Designing a minibinder against a DUF3211 protein

The target is a DUF3211 domain-containing protein from Sulfolobaceae.

Target sequence: MEITFSTQHNIQALAKILSDPIFTLYKILGAETVSVNGNEFDALISLGVTSLILHGTVYVGNNKVSYKFYSVGTQKGEGGVLEFDLFKEGEIRLIVEFEGRFASFIKFSLRRKIEKNIKRFDEEVRLERIKRKI

Starting binder: HRFTRRDDERDRRIERRLDAANARFVARLARSDDPEELTRAFGRYVRANKRLLRRVKNERRKQRQAARFFRLAKPHAEVIDRARARAERRRQ

Computed backbone of the complex, before any changes:
């Protein structure tokens, strides 16, 4: 699943901010709770009446930020990827993949959360850049 | 300053309720090996933690309790995974 949206922020600021699980998981994915240890993270996400617990790692590449994760307390082998492609100035290409027992429902629910949250993306990044003085 | 003491007492009550929710789930893990029953119990445990963590006012306490929640939830999920594997082997 792919979501493309516009941004006014430069690639360097985006890479730095999007690689922070505290920003990305709370502001883009709508997580209720996030805990970070180094490049590893845990996140709790509400999907209506159910909840999803993710454990994963952040990878930063050349103009790319990847979140690779698996779900906790569900079918083994459930997991996915949240990847930000920043190669085109002024545009973010967001790739969302999820494999598992309820993959279609989970992807749909994540898409809705992301589409809602990206409406304020540039404003949230602006505020974050002020906090970090970048 | 008086809000800080009241807030701290409230947070401690919430932390005791978090302890109770974890203990209830651990007790269920000890009593059952049915993967569907354990999955439902895990859902209740997660929901209880979500509701209670929202109410913690002190940000440092909330972060510690969130980290504790994730540390406890992962090994409990392994127990559920083992129960699933056993059930799958019996079908073969």
């Amino acid at each position: 699943m792919e979501i493309t949206f516009s941004t006014q922020h430069n690639i360097q600021a985006l890479a730095k901010i999007l690689s922070d699980p505290i920003f990305t998981l709370y502001k883009i994915l709508g997580a209720e709770t996030v805990s970070v240890n180094g490049n590893e993270f845990d996140a709790l996400i509400s999907l209506g009446v159910t909840s999803l617990i993710l454990h994963g790692t952040v990878y930063v590449g050349n103009n790319k930020v990847s979140y690779k994760f698996y779900s906790v307390g569900t079918q083994k082998g459930e997991g996915g990827v949240l990847e930000f492609d920043l190669f085109k100035e002024g545009e973010i290409r967001l790739i969302v993949e999820f494999e598992g027992r309820f993959a279609s429902f989970i992807k749909f629910s994540l898409r809705r959360k992301i589409e809602k949250n990206i409406k304020r993306f540039d404003e949230e990044v602006r505020l974050e850049r002020i906090k970090r003085k970048i | 300053h008086r809000f800080t003491r009241r807030d701290d007492e409230r947070d401690r009550r919430i932390e005791r309720r978090l302890d109770a929710a974890n203990a209830r789930f651990v007790a269920r893990l000890a009593r059952s090996d049915d993967p569907e029953e354990l999955t439902r119990a895990f859902g209740r445990y997660v929901r209880a933690n979500k509701r209670l963590l929202r109410r913690v006012k002190n940000e440092r306490r909330k972060q510690r309790q969130a980290a504790r929640f994730f540390r406890l939830a992962k090994p409990h999920a392994e127990v559920i995974d083992r129960a699933r594997a056993r059930a799958e082997r019996r079908r073969q």

Every structure and binding effect here comes from a structure prediction model's assessment of the interface, not from measurement.

What does F70V do to the starting design, our first reference? Phe70, on binder helix 3, rests against the target's Thr33, Ser35, Asp42, Ala43, Leu44 and Ile53.

Prediction: The variant scores far below the reference. The model cannot place it reliably, probably because valine is too small to cover the broad patch beneath the ring.

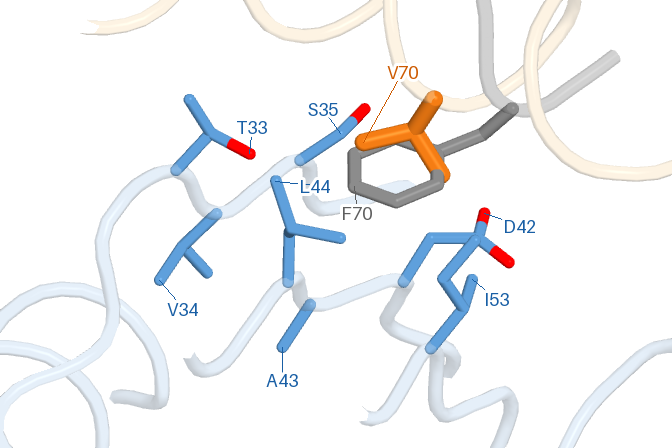
F70V beside target residues including Asp42, Leu44 and Ile53, with the old side chain gray, the new one orange and the target's residues blue. In every panel, a dashed line is a polar contact in that particular model; the text follows the consensus of the predictions, so the two can differ.

How does R47N fare? Arg47, on binder helix 2, only grazes the target's Val49.

Prediction: It comes out far ahead and becomes the reference. Asn47 hydrogen bonds to the target's Ser51 and Val49 backbone, while binder Arg84 gains a bond to the backbone of target Gly73. A short amide seems to suit this loop edge better than a long, charged side chain.

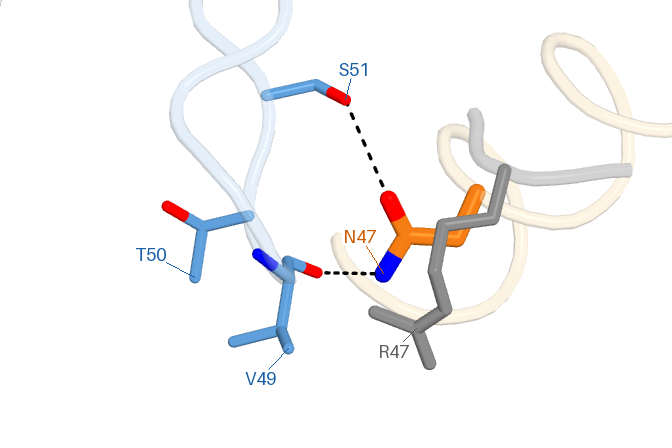
R47N with target Val49, Thr50 and Ser51.

What happens with A73F+A77E on helix 3? Binder Ala73 brushes the target's Ile53 and Val72, and binder Ala77 sits against that same valine.

Prediction: The pair ranks far lower, and no trustworthy pose emerges. Larger side chains may crowd the target here, though neither mutation can be blamed individually.

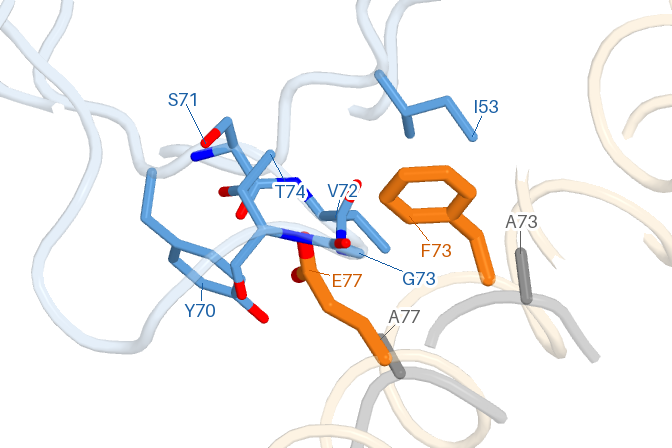
A73F+A77E laid onto the earlier design's pose, near target residues including Ile53 and Val72.

What about K50Y on helix 2? Lys50 lies against the target's Glu32 and Leu44 and hydrogen bonds to its Ser46 and Ser51.

Prediction: The effect is positive, and Tyr50 joins Asn47 in the reference. The ring meets target Glu32, Leu44 and Ser46. Binder Val46 gains contact with target Ser51 and Leu52, while binder Arg54 trades its salt bridge to target Glu32 for simple packing. The benefit may come from removing a charge beside hydrophobic Leu44, and need not depend on the ring.

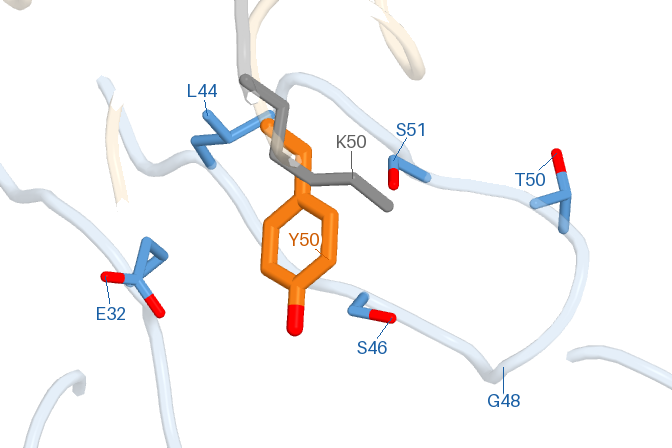
K50Y among target residues including Glu32, Leu44, Ser46 and Ser51.

Where does F42H rank? In the reference, Phe42 on helix 2 leans on the target's Val72 and Gly73.

Prediction: Far below the reference. His42 just skims target Ile53, and binder Val46 loses target Leu52. The smaller, more polar ring is probably a poor partner for this nonpolar stretch of loop.

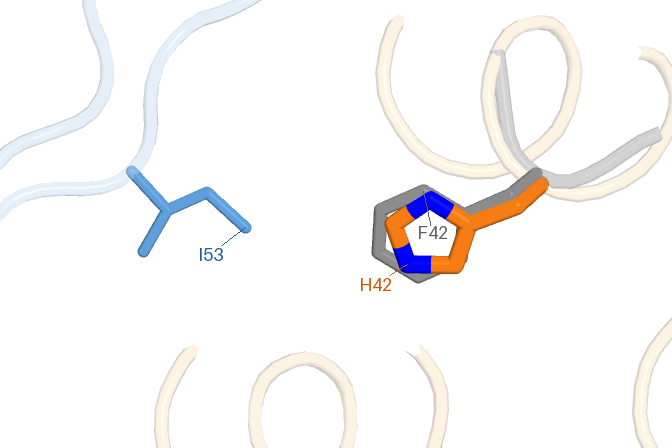
F42H near target Ile53, with the old binder laid onto the new pose.

What follows from R84E on helix 3? Arg84 hydrogen bonds to the backbone of target Gly73 and Thr74 and lies along Thr74 and Gln75.

Prediction: The variant comes out far behind. Glu84 holds no lasting contact, the pose shifts, and the salt bridge from binder Glu36 to target Arg101 disappears. A negative charge may be unwelcome near the loop's backbone oxygens.

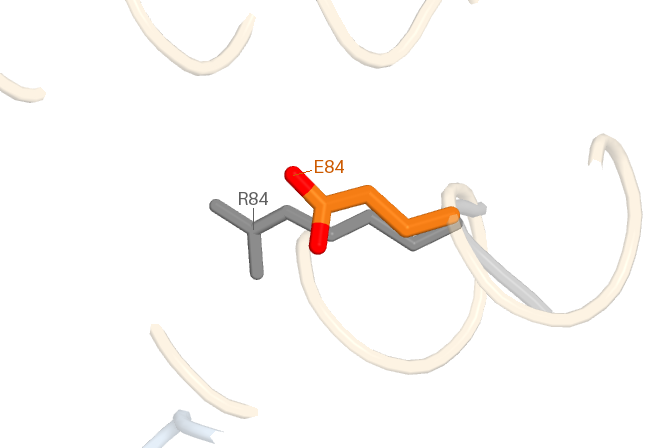
R84E, with the old binder laid onto the new pose and no target residue close enough to draw.

How does V79T compare? Val79, on binder helix 3, has no consistent contact with the target.

Prediction: It ranks about level, and the reference keeps valine. Thr79 also stays clear of the target, which likely explains why this similarly sized substitute matters little.

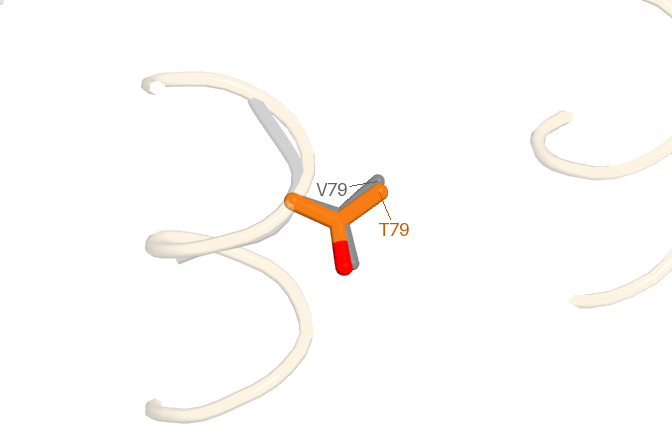
V79T, with no target residue near enough to show.

What is the effect of Y50A? Tyr50 on helix 2 covers the target's Glu32, Leu44 and Ser46.

Prediction: The two designs score about the same, and Tyr50 stays. Ala50 touches only Leu44, but binder Arg54 recovers its salt bridge to target Glu32 and bonds to Ser46. That may compensate for the missing ring, and the tie suggests that the earlier gain owed much to removing lysine.

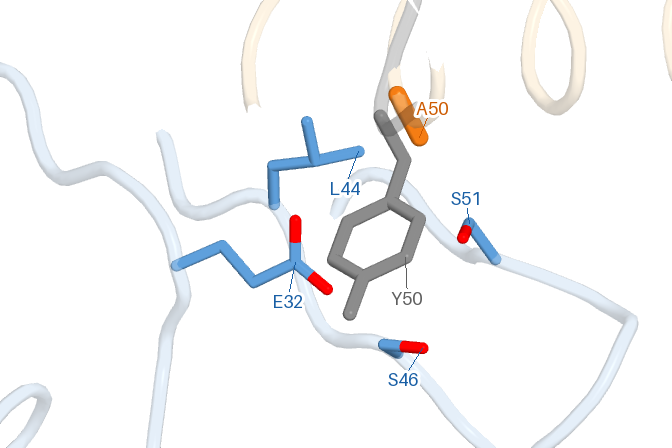
Y50A with target Glu32, Leu44, Ser46 and Ser51.

What does N47T bring? In the current reference, Asn47 on helix 2 hydrogen bonds to the target's Ser51.

Prediction: The effect is strongly negative. Thr47 finds no stable partner, and binder Val46 loses target Ser51 and Leu52. Threonine is polar too, but its hydroxyl probably cannot reach as far as the amide.

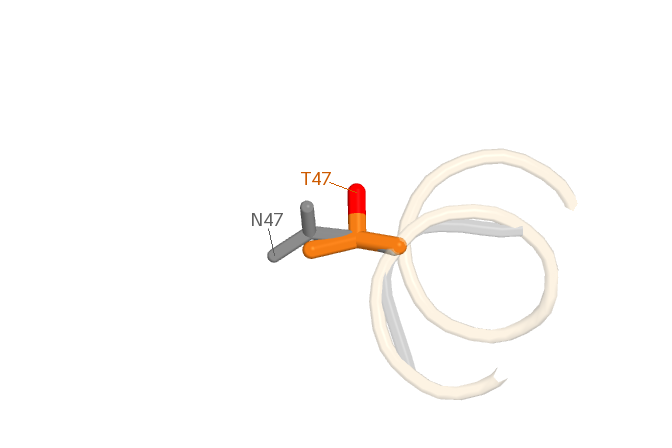
N47T, with the old binder laid onto the new pose and no target residue within drawing range.

How does the model treat D81Q? Asp81, on binder helix 3, makes only glancing contact with target Thr74.

Prediction: The variant ranks lower. Gln81 bonds to the backbone of target Gly73 and touches Thr74 and Lys76, but binder Phe42 leaves target Val72 and Gly73, and binder Glu36 loses its salt bridge. The new contacts may displace more useful ones.

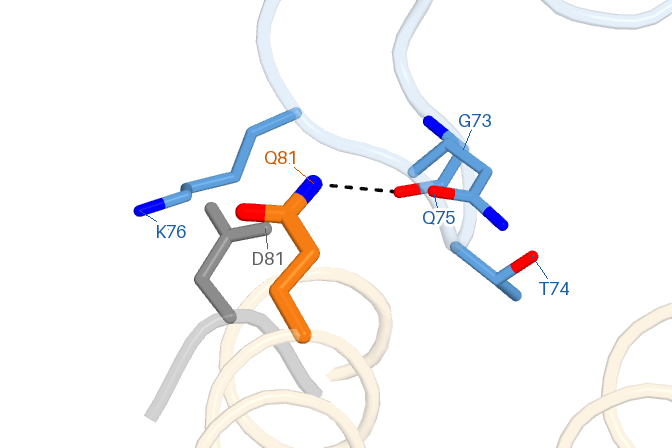
D81Q with target Gly73, Thr74, Gln75 and Lys76.

And L53Y on helix 2? Binder Leu53 sits just within reach of the target's Glu32 and Leu44.

Prediction: It scores far below the reference. Tyr53 merely brushes those residues and target Ser51, while binder Arg54 and Lys62 lose their packing against Glu32. The bulkier ring may disturb its neighbors without adding a close fit of its own.

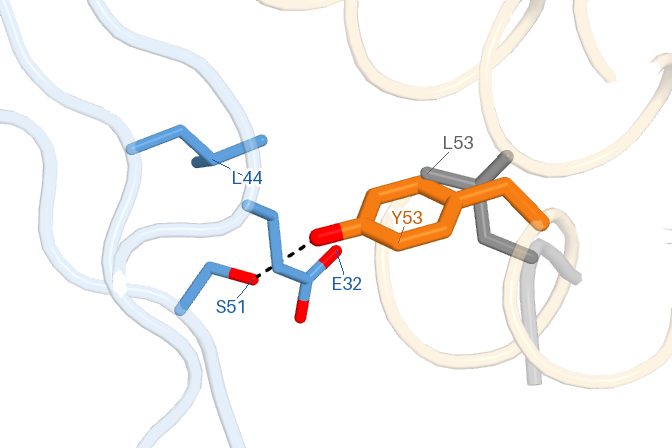
L53Y near target Glu32, Leu44 and Ser51, with the old binder laid onto the new pose.

What comes of F42V? This again replaces the helix 2 ring that rests on target Val72 and Gly73.

Prediction: The variant falls far behind. Val42 has no steady hold on the target, the binder shifts, and its Val46 loses target Ser51 and Leu52. Taken with histidine, this suggests that the position needs both size and hydrophobic character.

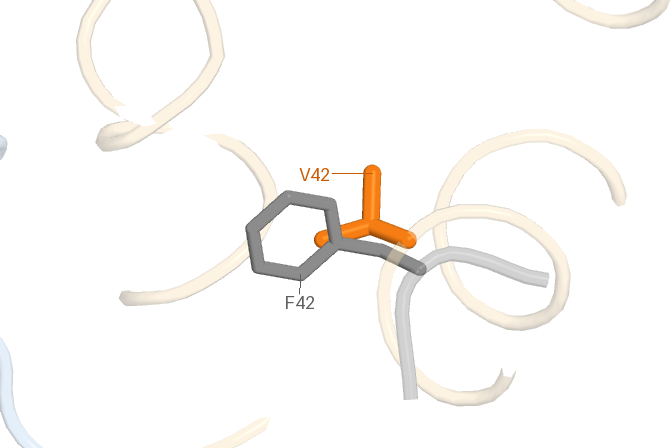
F42V, with the old binder laid onto the new pose and no target residue close enough to appear.

How does K74R+R82E on helix 3 turn out? Lys74 forms a salt bridge with target Asp42 and both bonds to and rests on target His55. Binder Arg82 has no regular target partner.

Prediction: The pair scores below the reference. Arg74 keeps lysine's contacts and adds target Val72, while Glu82 stays off the interface. Binder Val46 and Lys62 lose some packing, but the contacts do not reveal which mutation is responsible.

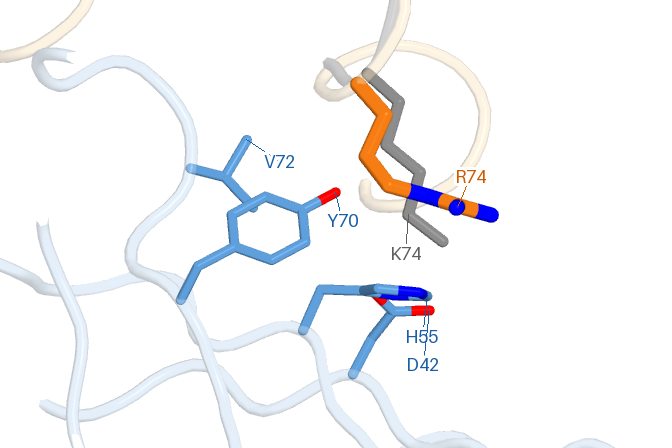
K74R with target Asp42, His55, Tyr70 and Val72.

Where does R84Y land? Arg84 on helix 3 bonds to the target backbone at Gly73 and Thr74 and touches Thr74 and Gln75.

Prediction: Roughly even with the reference, which retains arginine. Tyr84 rests on target Gln75 alone. The backbone bonds therefore seem replaceable, pointing to charge as a likely problem with glutamate here.

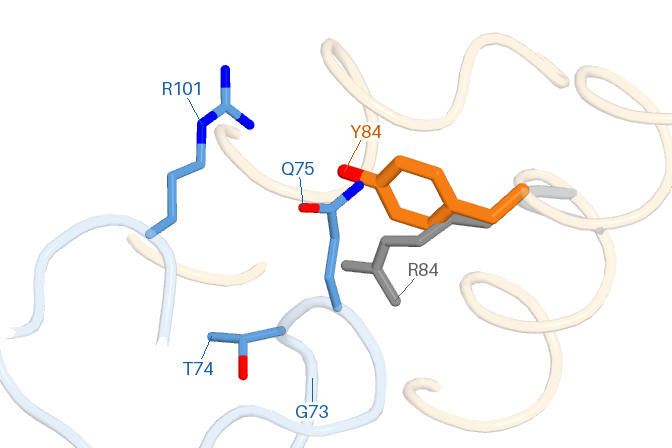
R84Y with target Gly73, Thr74, Gln75 and Arg101.

What about D81N+R84D, also on helix 3? Binder Asp81 grazes target Thr74, and binder Arg84 engages the target loop from Gly73 to Gln75.

Prediction: The effect is negative. Asn81 still only grazes Thr74, and Asp84 hardly reaches Gln75. This fits a penalty for acidic residues at binder position 84, although the paired mutations prevent a firm attribution.

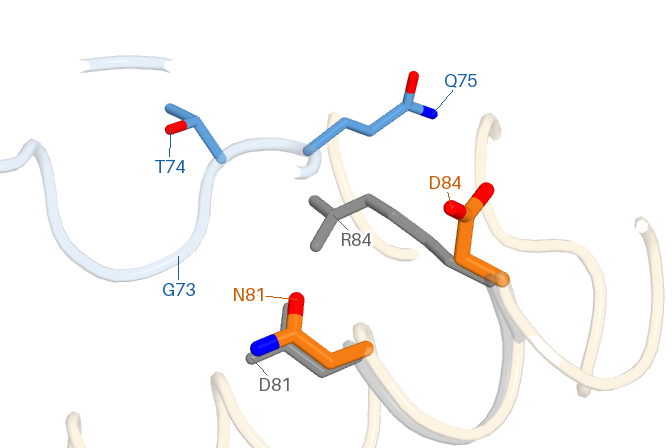
D81N+R84D with target Gly73, Thr74 and Gln75.

What does K62Y do? Lys62, on binder helix 3, lies against target Glu32 and Thr33 and forms a salt bridge with the glutamate.

Prediction: It ranks far lower, with no dependable placement on the target. Tyrosine cannot supply the positive charge, and its rigid ring may fit badly where the flexible lysine lies.

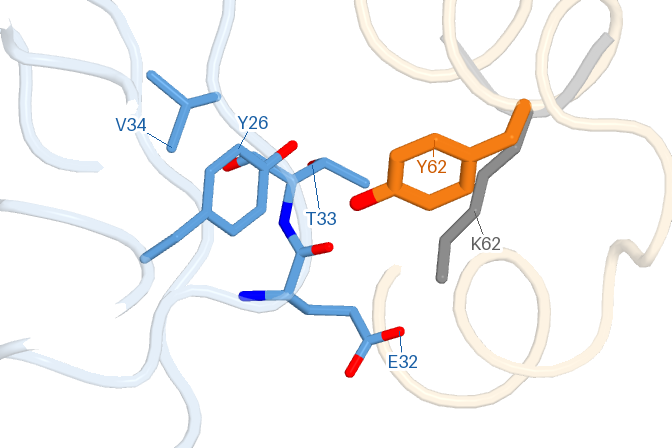
K62Y laid onto the earlier design's pose, with target Tyr26, Glu32, Thr33 and Val34.

How does R17Q+F69L fare? Arg17 on binder helix 1 makes no sustained target contact, while Phe69 on helix 3 sits against target Leu44 and Ile53.

Prediction: The pair comes out ahead and becomes the reference. Gln17 remains off the interface, and Leu69 keeps both hydrophobic partners. Leucine may fit them more comfortably, but the contacts do not explain the gain, and neither mutation is tested alone.

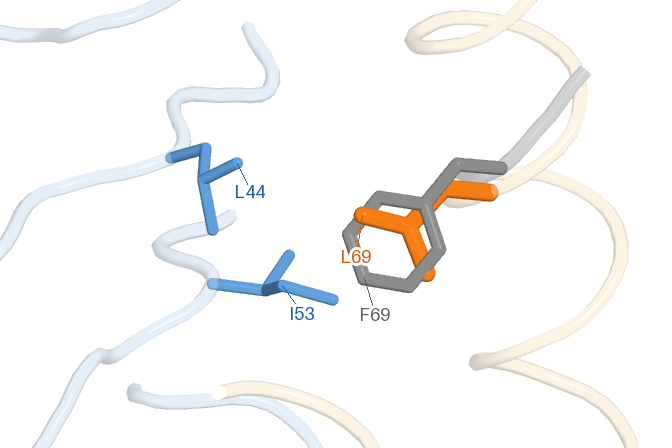
F69L with target Leu44 and Ile53.

The best design overall carries R17Q+R47N+K50Y+F69L. It ranks far above the start, and its predicted interface is confident.

Final binder: HRFTRRDDERDRRIERQLDAANARFVARLARSDDPEELTRAFGRYVNANYRLLRRVKNERRKQRQAARLFRLAKPHAEVIDRARARAERRRQ

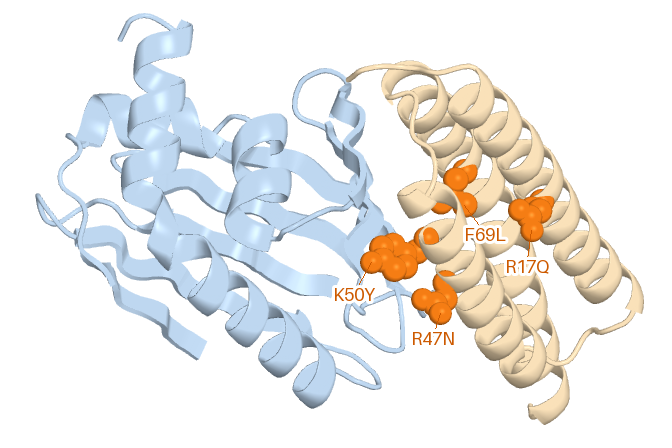
The whole final complex, with the target pale blue, the binder pale orange and side chains that differ from the start as orange spheres.

The predictions favor a binder that lays hydrophobic side chains from helices 2 and 3 across the target's strands, around Leu44 and Ile53. In the binder, that means a large ring at position 70, supported by Val46 and Leu69, with Phe42 against the target loop at Val72 and Gly73. At binder position 50, tyrosine is preferred to lysine, and alanine does about as well as tyrosine.

Around this patch, the model favors well-matched polar groups. The clearest is binder Asn47, which bonds to target Ser51 and ranks far above arginine or threonine. Binder Lys62, Lys74 and Glu36 pair with target Glu32, Asp42 and Arg101, respectively, though only Lys62 is tested alone. Binder position 84 accepts arginine or tyrosine.

For predicted binding, the changes to avoid in the binder are smaller side chains at 42 or 70, tyrosine at 53 or 62, an acidic residue at 84, and enlarging Ala73 and Ala77 together. Glutamine at 81 is also disfavored despite its added contacts, so each new contact is best judged alongside what the rest of the interface loses.